A lone tryptophan, the only one in the target, lies in a loop within the binding site on this bacterial carrier domain-containing protein. The binder is an antibody Fv. Every structure here is a computed model, and each gain or loss in binding is a prediction that no measurement has confirmed.

Target sequence: MTQEEINQRLSQLFKTVFKQPDLEIAPEMTASDVEGWDSITHLDLITAVEGEFNIEINGFDVMGLQNVGDLEKLVARKLEE

Starting design: VH: QVQLVQSGAEVKKPGSSVKVSCKASGGISRMYTISWVRQAPGQGLEWMGWIDEFNRETNYAQKFQGRVIITADESSNTAYMELNSLKSEDTAVYYCAKSTLEFYRETLTLDPTGFDIWGQGTMVTVSS VL: DIVLTQTPLSLPVSLGDQASISCRSSQSVLSINGNNYLHWYLQKPGQSPKLLIYKASNRASGVPDRFSGSGSGTDFTLKISRVEAEDLGVYFCSQDLQNSPITFGAGTKLELK

The two are predicted to dock like this:
Amino acid sequence: MTQEEINQRLSQLFKTVFKQPDLEIAPEMTASDVEGWDSITHLDLITAVEGEFNIEINGFDVMGLQNVGDLEKLVARKLEE
Amino acid sequence: QVQLVQSGAEVKKPGSSVKVSCKASGGISRMYTISWVRQAPGQGLEWMGWIDEFNRETNYAQKFQGRVIITADESSNTAYMELNSLKSEDTAVYYCAKSTLEFYRETLTLDPTGFDIWGQGTMVTVSS
Amino acid sequence: DIVLTQTPLSLPVSLGDQASISCRSSQSVLSINGNNYLHWYLQKPGQSPKLLIYKASNRASGVPDRFSGSGSGTDFTLKISRVEAEDLGVYFCSQDLQNSPITFGAGTKLELK
């Protein structure tokens, strides 16, 4: 799966989870850039990512995320495993 | 208030296994991890591994990889640590300990807060 | 693994003394978000460890203000401004920097002279 495919599918998940159909994601984005992104919805997002890409994301993986770009890299890494 | 209550002391023979339970009570509703930490008599603290209660993923210290199994039963809010192929140097008090994860919106970071709650400890004695 | 070196290993005091305990890390525990993943615990005789200070300088709930933590990166200090009898025991530093195994210092025994 290409980086562009990961980005497109991730972008759609963000729109769905945060109920913002006009939301655009960028690698440097954090929760402060997205209305309604808190600890609860962060877990909802991670769960949605696991389902979308059929991958498993553990607590170590989640604690290592700094921004959306890191989440994209995590997805790419998990798909290669 | 949140409490971690562990199963009772055990006396085991070399080569056997032990399984220690750690029940969380008091209405845990936040994201957290459960770690297992042991302390041999008169010695310091040694981290064995953890389970992520939100994904139920495990991570083990290299020293214990292949001998330790950490699991959880979410229906009972209980974590378990099983240590196999016991040796006399495994004689220790085994603690479960909880770390609460704090979410930082500015960086997506889920930061551990150290071990804010500890179980009472379970003495495991391995002797012939 | 990140090695934490505590000094001193034994600290004899009189009640009312100031006490200072050092923890030095083999690599920085400062994250890119500005947090130091270094924590302090007290283990009283016959008890489980109890969290005193998290992220280098934050007192845990119920911890008296005579306890303070300081430092960043690799050098950390726990100070007790006036030692009381309930402060006696073994003090451990610990790190939980992400993507590393959790480790502890060897401990510092705070005991009466």

Numbering runs sequentially along each chain and follows no antibody scheme. Binder residues are marked VH or VL, and unmarked residues belong to the target. Each variant is built on the incumbent, the best design so far, and compared with it.

## Variant 1: VH Arg105

Tryptophan goes in place of VH Arg105 in CDR-H3. The arginine lies against Ala31 and Ser32 and hydrogen-bonds to Thr30 and the backbones of Ala31, Ser32, Val34 and Trp37. Predicted binding is weaker, and the arginine stays. The variant cannot be placed reliably on the target, probably because a rigid indole cannot replace a flexible side chain with several hydrogen-bond donors.

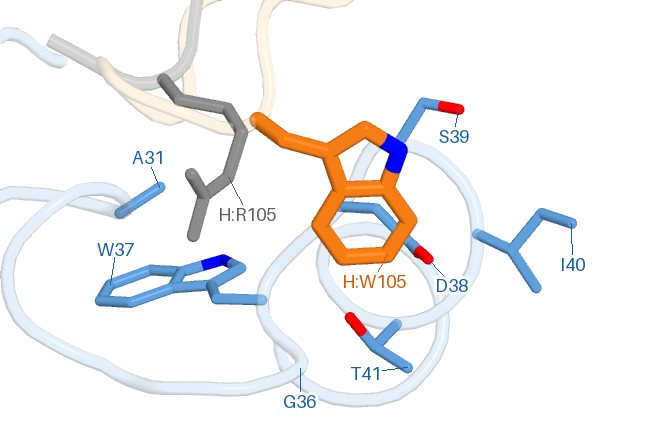
Tryptophan (orange) in place of VH Arg105 (gray), with the variant laid onto the earlier pose and target residues including Ala31, Trp37 and Asp38 in blue. The close-ups each come from a single predicted structure, whose polar contacts are dashed; a bond that most other predictions lack is treated as absent in the text.

## Variant 2: VH Leu108

This variant has tyrosine in place of VH Leu108, a CDR-H3 residue nestled among Thr30, Ala31, Trp37, Leu65, Gln66 and Asn67. The substitution is expected to hurt and is dropped. No dependable model of the complex emerges; the long, polar-tipped ring may not fit between these target loops.

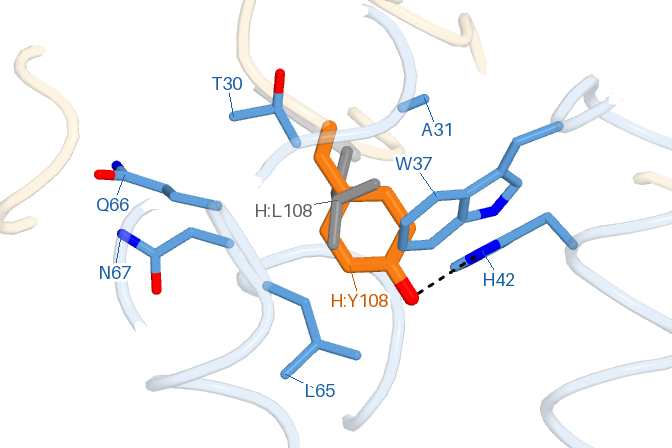
Tyrosine in place of VH Leu108, beside Thr30, Trp37, His42 and Leu65.

## Variant 3: VH Leu108

Histidine in place of VH Leu108 brings a smaller ring to the leucine's spot by Trp37 and Leu65. Predicted affinity falls, so the starting design remains the incumbent. The binding geometry is again uncertain. Both results suggest that flat, partly polar side chains suit this pocket poorly.

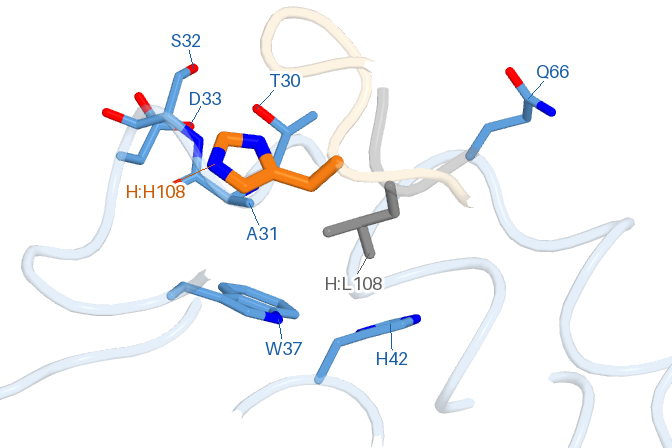
Histidine in place of VH Leu108, laid onto the earlier pose near Ala31, Trp37, His42 and Gln66.

## Variant 4: VH Leu110

Phenylalanine goes in place of VH Leu110, which touches the helical residues His42, Val62 and Met63 from CDR-H3. Predicted binding is about the same, and the leucine is kept. The ring retains His42 and Val62 but trades Met63 for Leu43, while VL Gln98 loses its hydrogen bond to the Met63 backbone. The patch seems to accept a larger hydrophobic group without net benefit.

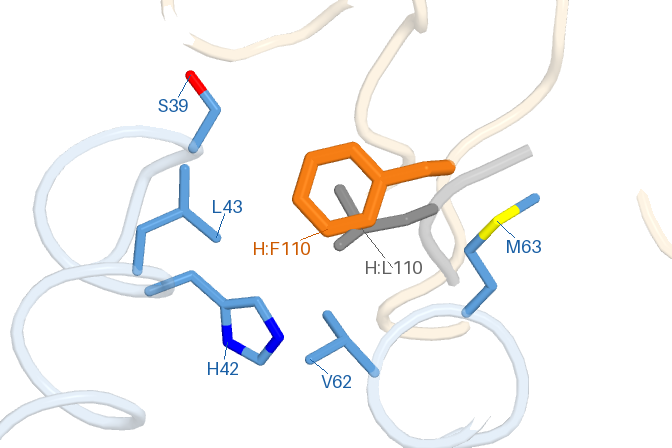
Phenylalanine in place of VH Leu110, with His42, Leu43, Val62 and Met63.

## Variant 5: VH Leu108

Isoleucine in place of VH Leu108 moves the branch point of the side chain that contacts Thr30, Ala31, Trp37 and Leu65 through Asn67. The variant is predicted to bind more tightly and becomes the incumbent.

Isoleucine keeps all of that packing except Gln66, and its backbone hydrogen-bonds to His42. VH Thr107 now touches Gln66 and pairs its backbone with that of Ala31, and VH Leu110 pairs likewise with Val62. In exchange, VH Leu110 leaves Met63, and hydrogen bonds from VH Arg105 to Val34 and VH Glu106 to Thr30 disappear. Since the two side chains are equal in size, the gain probably comes from shape, with branching near the main chain reseating CDR-H3.

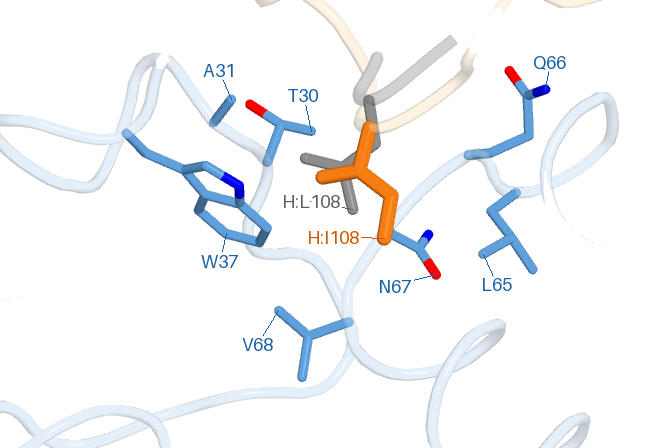
Isoleucine in place of VH Leu108, among Thr30, Ala31, Trp37, Leu65 and Asn67.

## Variant 6: VH Thr109

Glutamine goes in place of VH Thr109, a CDR-H3 residue that shares a backbone hydrogen bond with Leu65. Predicted affinity holds level, and the threonine stays. Glutamine preserves that bond and adds others to Gln66 and the Met63 backbone, but VH Leu110 loses its backbone pairing with Val62. The gains and the loss may cancel.

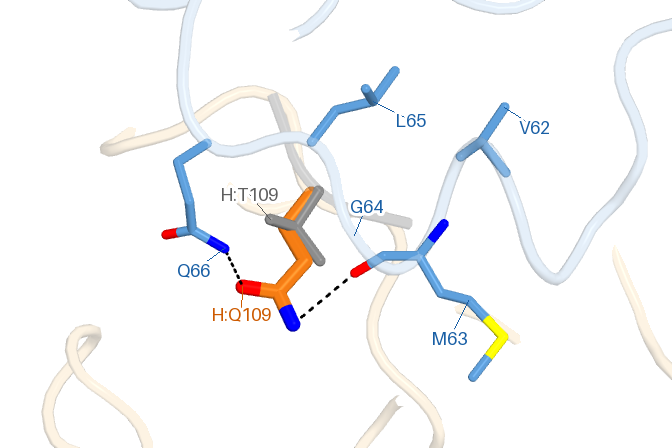
Glutamine in place of VH Thr109, alongside Val62 through Gln66.

## Variant 7: VH Ile108

Here valine is in place of VH Ile108, which contacts Thr30, Ala31, Trp37, Leu65 and Asn67 and bonds through its backbone to His42. Predicted binding is weaker, so isoleucine is retained. The variant yields no trustworthy placement. Valine has the same branching with one carbon fewer, which suggests that the pocket also needs enough volume to fill it.

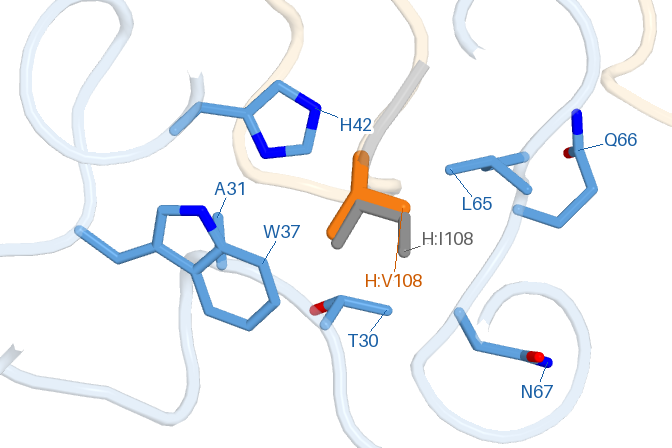
Valine in place of VH Ile108, with Thr30, Trp37, His42 and Leu65.

## Variant 8: VL Ile32

In CDR-L1, leucine goes in place of VL Ile32, which rests against Gln66. The substitution is expected to make little difference and is not adopted. Leucine has no consistent target contact, while VH Glu57 picks up one with Phe60. This light-chain contact with Gln66 appears dispensable.

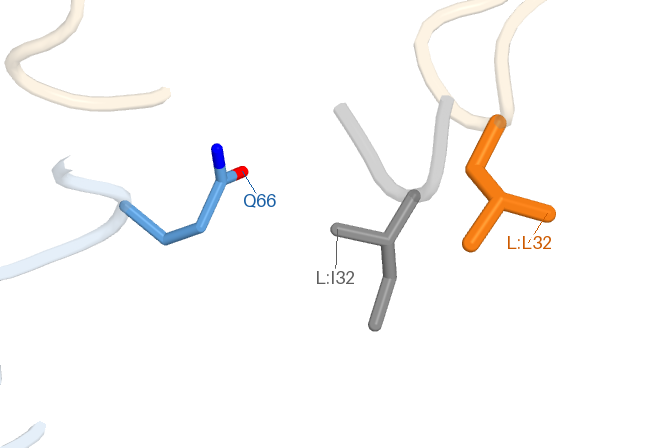
Leucine in place of VL Ile32, near Gln66.

## Variant 9: VH Thr107

Serine in place of VH Thr107 removes a methyl group from a CDR-H3 residue that touches Gln66 and pairs with the Ala31 backbone. Predicted binding is essentially unchanged, and the incumbent stands. Serine makes both contacts, so the methyl probably contributes little.

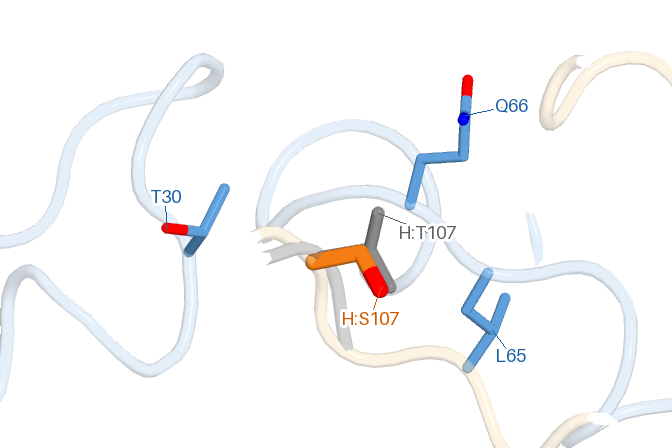
Serine in place of VH Thr107, with Thr30, Leu65 and Gln66.

## Variant 10: VH Asn55

In CDR-H2, phenylalanine goes in place of VH Asn55, which touches Asn58 and hydrogen-bonds to the Ile57 backbone. Predicted affinity rises, and the substitution joins VH Ile108 in the incumbent. The ring spreads across Ile57, Asn58, Gly59 and Val62, where a target loop meets a helix. Covering this partly nonpolar surface apparently outweighs losing both the asparagine's hydrogen bond and one from VH Asp52 to the Gly59 backbone.

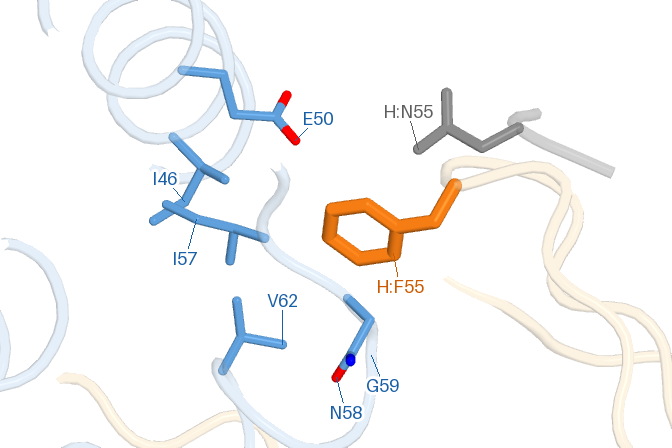
Phenylalanine in place of VH Asn55, with the old binder laid onto the new pose near Ile57, Asn58, Gly59 and Val62.

## Variant 11: VH Pro112

This variant puts isoleucine in place of VH Pro112, a CDR-H3 residue that only grazes Met63. Predicted binding is stronger, and the variant becomes the incumbent. Isoleucine merely brushes Gly59 and Met63, so direct contacts do not explain the gain. Removing proline's backbone constraint may let the loop settle more favorably.

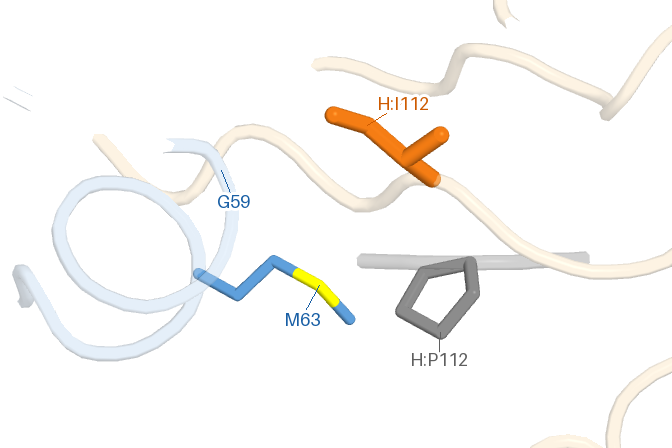
Isoleucine in place of VH Pro112, near Gly59 and Met63.

## Variant 12: VH Phe103

Leucine goes in place of VH Phe103, whose ring reaches from CDR-H3 to Ala31, Trp37, Asp38, Ser39 and His42. The variant is predicted to bind more weakly and is set aside. Leucine touches the same residues and adds a backbone hydrogen bond to Ser39, which VH Met31 also now contacts, but VH Ile108 no longer packs against His42. A broad aromatic face probably fits beside Trp37 and His42 more closely than leucine does.

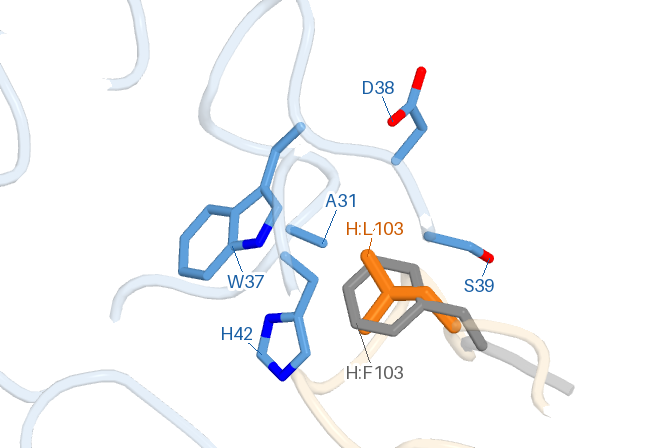
Leucine in place of VH Phe103, with Ala31, Trp37, Asp38, Ser39 and His42.

## Variant 13: VH Glu57

Threonine in place of VH Glu57 shortens and neutralizes a CDR-H2 side chain that lies against Asn58. This is expected to hurt, and the glutamate stays. Threonine hardly reaches Asn58, although VH Phe55 gains contact with Ile46. Lost reach or lost charge could be responsible.

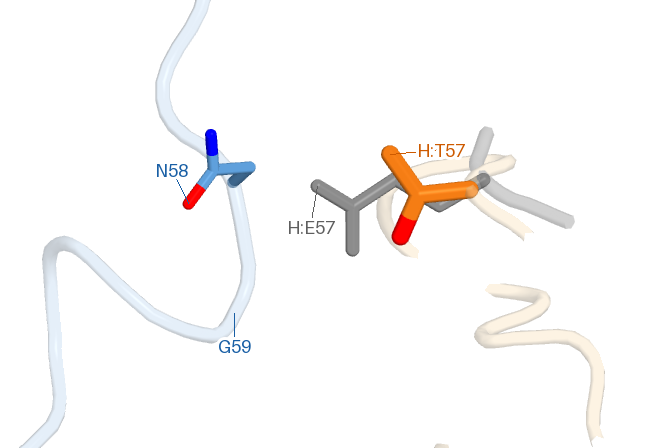
Threonine in place of VH Glu57, beside Asn58 and Gly59.

## Variant 14: VL Asn99

In CDR-L3, histidine goes in place of VL Asn99, which has only glancing contact with Phe60. Predicted affinity is about level, leaving the incumbent unchanged. Histidine sits more fully against Phe60, but the added contact seems to be worth little.

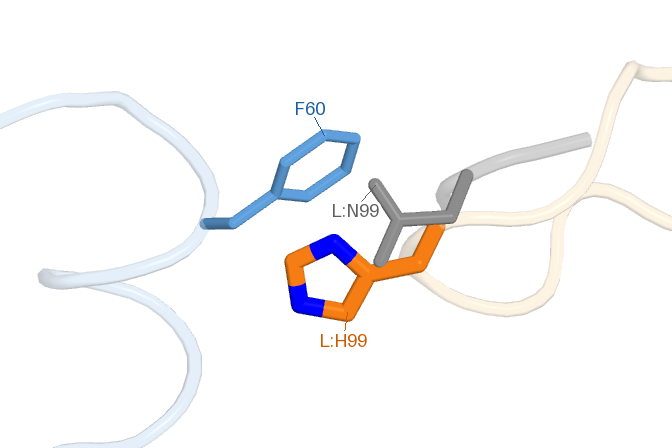
Histidine in place of VL Asn99, next to Phe60.

## Variant 15: VH Thr113

Leucine goes in place of VH Thr113, a CDR-H3 residue with no persistent target contact. Predicted affinity falls, and threonine is kept. Leucine does not engage the target either. Elsewhere VH Met31 gains Ser39, but VH Ile108 loses its hydrogen bond to His42 and VH Thr109 its contact with Met63, suggesting an indirect effect on loop shape.

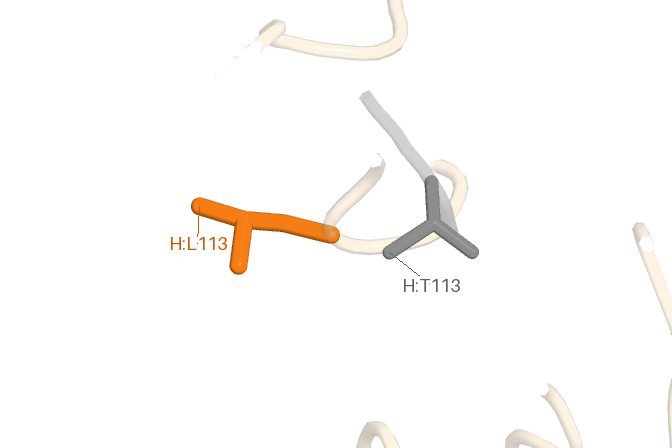
Leucine in place of VH Thr113, with the old binder laid onto the new pose and no target residue close enough to draw.

## Variant 16: VH Phe55

This variant has valine in place of VH Phe55, the ring covering Ile57, Asn58, Gly59 and Val62. It is predicted to bind more weakly, so phenylalanine remains. Valine reaches only Ile57 and Asn58, and a new hydrogen bond from VH Arg30 to Thr47 does not compensate. The position seems to need enough bulk to extend to Gly59 and Val62.

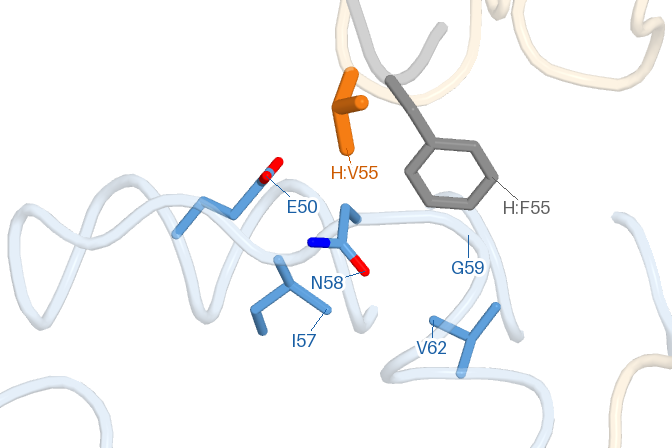
Valine in place of VH Phe55, with Ile57, Asn58, Gly59 and Val62.

## Variant 17: VH Asp111

Serine goes in place of VH Asp111, which skims Met63 from CDR-H3. Predicted binding is weaker, and the aspartate stays. Serine makes no lasting target contact, and VH Thr109 loses its packing against Met63. The aspartate may help organize the loop, though the contacts do not show how.

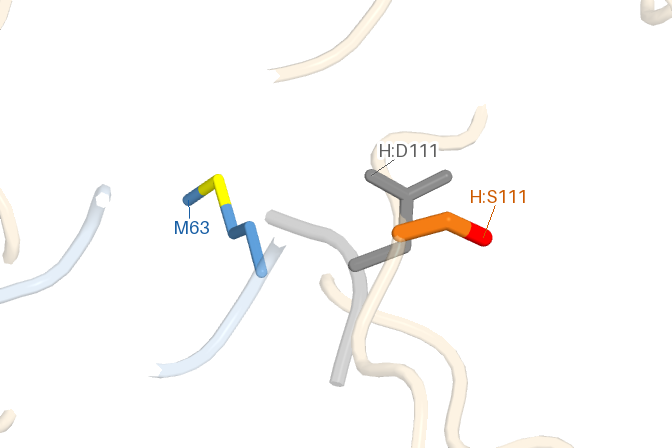
Serine in place of VH Asp111, near Met63.

## Variant 18: VH Glu57

Leucine in place of VH Glu57 puts a nonpolar side chain where the glutamate meets Asn58. The substitution is expected to hurt and is not kept. Leucine still touches Asn58; VH Met31 gains Ser39 and VH Asn59 gains Phe60, while VH Thr109 loses Met63. Reach alone therefore cannot explain both results at this position. Each replacement removes the carboxylate, which may matter, although no target contact reveals why.

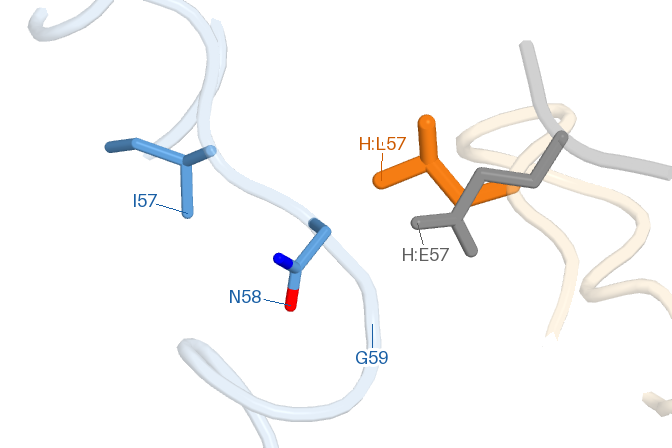
Leucine in place of VH Glu57, beside Ile57, Asn58 and Gly59.

## The resulting design

The best design overall is variant 11: VH: QVQLVQSGAEVKKPGSSVKVSCKASGGISRMYTISWVRQAPGQGLEWMGWIDEFFRETNYAQKFQGRVIITADESSNTAYMELNSLKSEDTAVYYCAKSTLEFYRETITLDITGFDIWGQGTMVTVSS VL: DIVLTQTPLSLPVSLGDQASISCRSSQSVLSINGNNYLHWYLQKPGQSPKLLIYKASNRASGVPDRFSGSGSGTDFTLKISRVEAEDLGVYFCSQDLQNSPITFGAGTKLELK

It carries phenylalanine in place of VH Asn55, isoleucine in place of VH Leu108 and isoleucine in place of VH Pro112, with VL unchanged. Its predicted binding is far stronger than that of the starting design, though confidence in the modelled interface is only moderate.

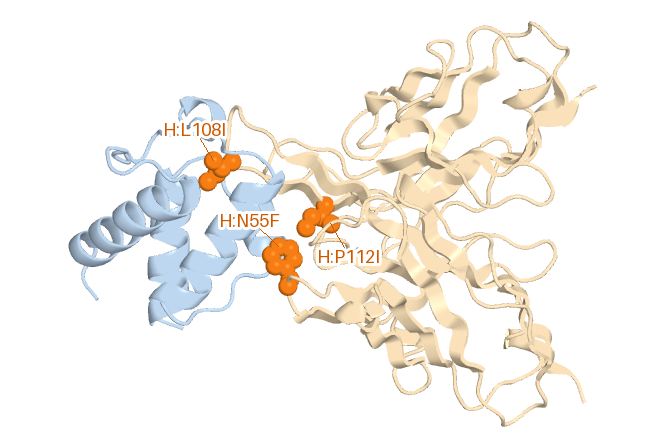
The whole final complex, with the target in pale blue, the binder in pale orange and the side chains that differ from the start as orange spheres.

## What this target wants

The predictions favor a CDR-H3 that hydrogen-bonds to the target backbone around both Ala31 and Leu65 and fills the pocket between them, beside Trp37. Isoleucine is the preferred filler at VH position 108, ahead of leucine, while valine, histidine and tyrosine are expected to hurt. Nearby, the models prefer an aromatic ring at VH Phe103 and the hydrogen-bond donors of VH Arg105. Either leucine or phenylalanine can cover His42 and Val62 from VH position 110.

In CDR-H2, the predictions favor a large hydrophobic ring at VH position 55, reaching from Ile57 to Val62, and glutamate at VH position 57. The final model also has VH Met31 and VH Phe54 against Leu43, with salt bridges from VH Arg30 to Asp44 and VH Arg56 to Glu50, but no variant tests these residues.

Sparse contact does not make a position safe to change. Isoleucine is favored over proline at VH position 112, whereas serine in place of VH Asp111 and leucine in place of VH Thr113 both lower predicted affinity, possibly through loop shape. The substitutions tried at VH Thr107, VH Thr109, VL Ile32 and VL Asn99 are tolerated but bring no predicted gain.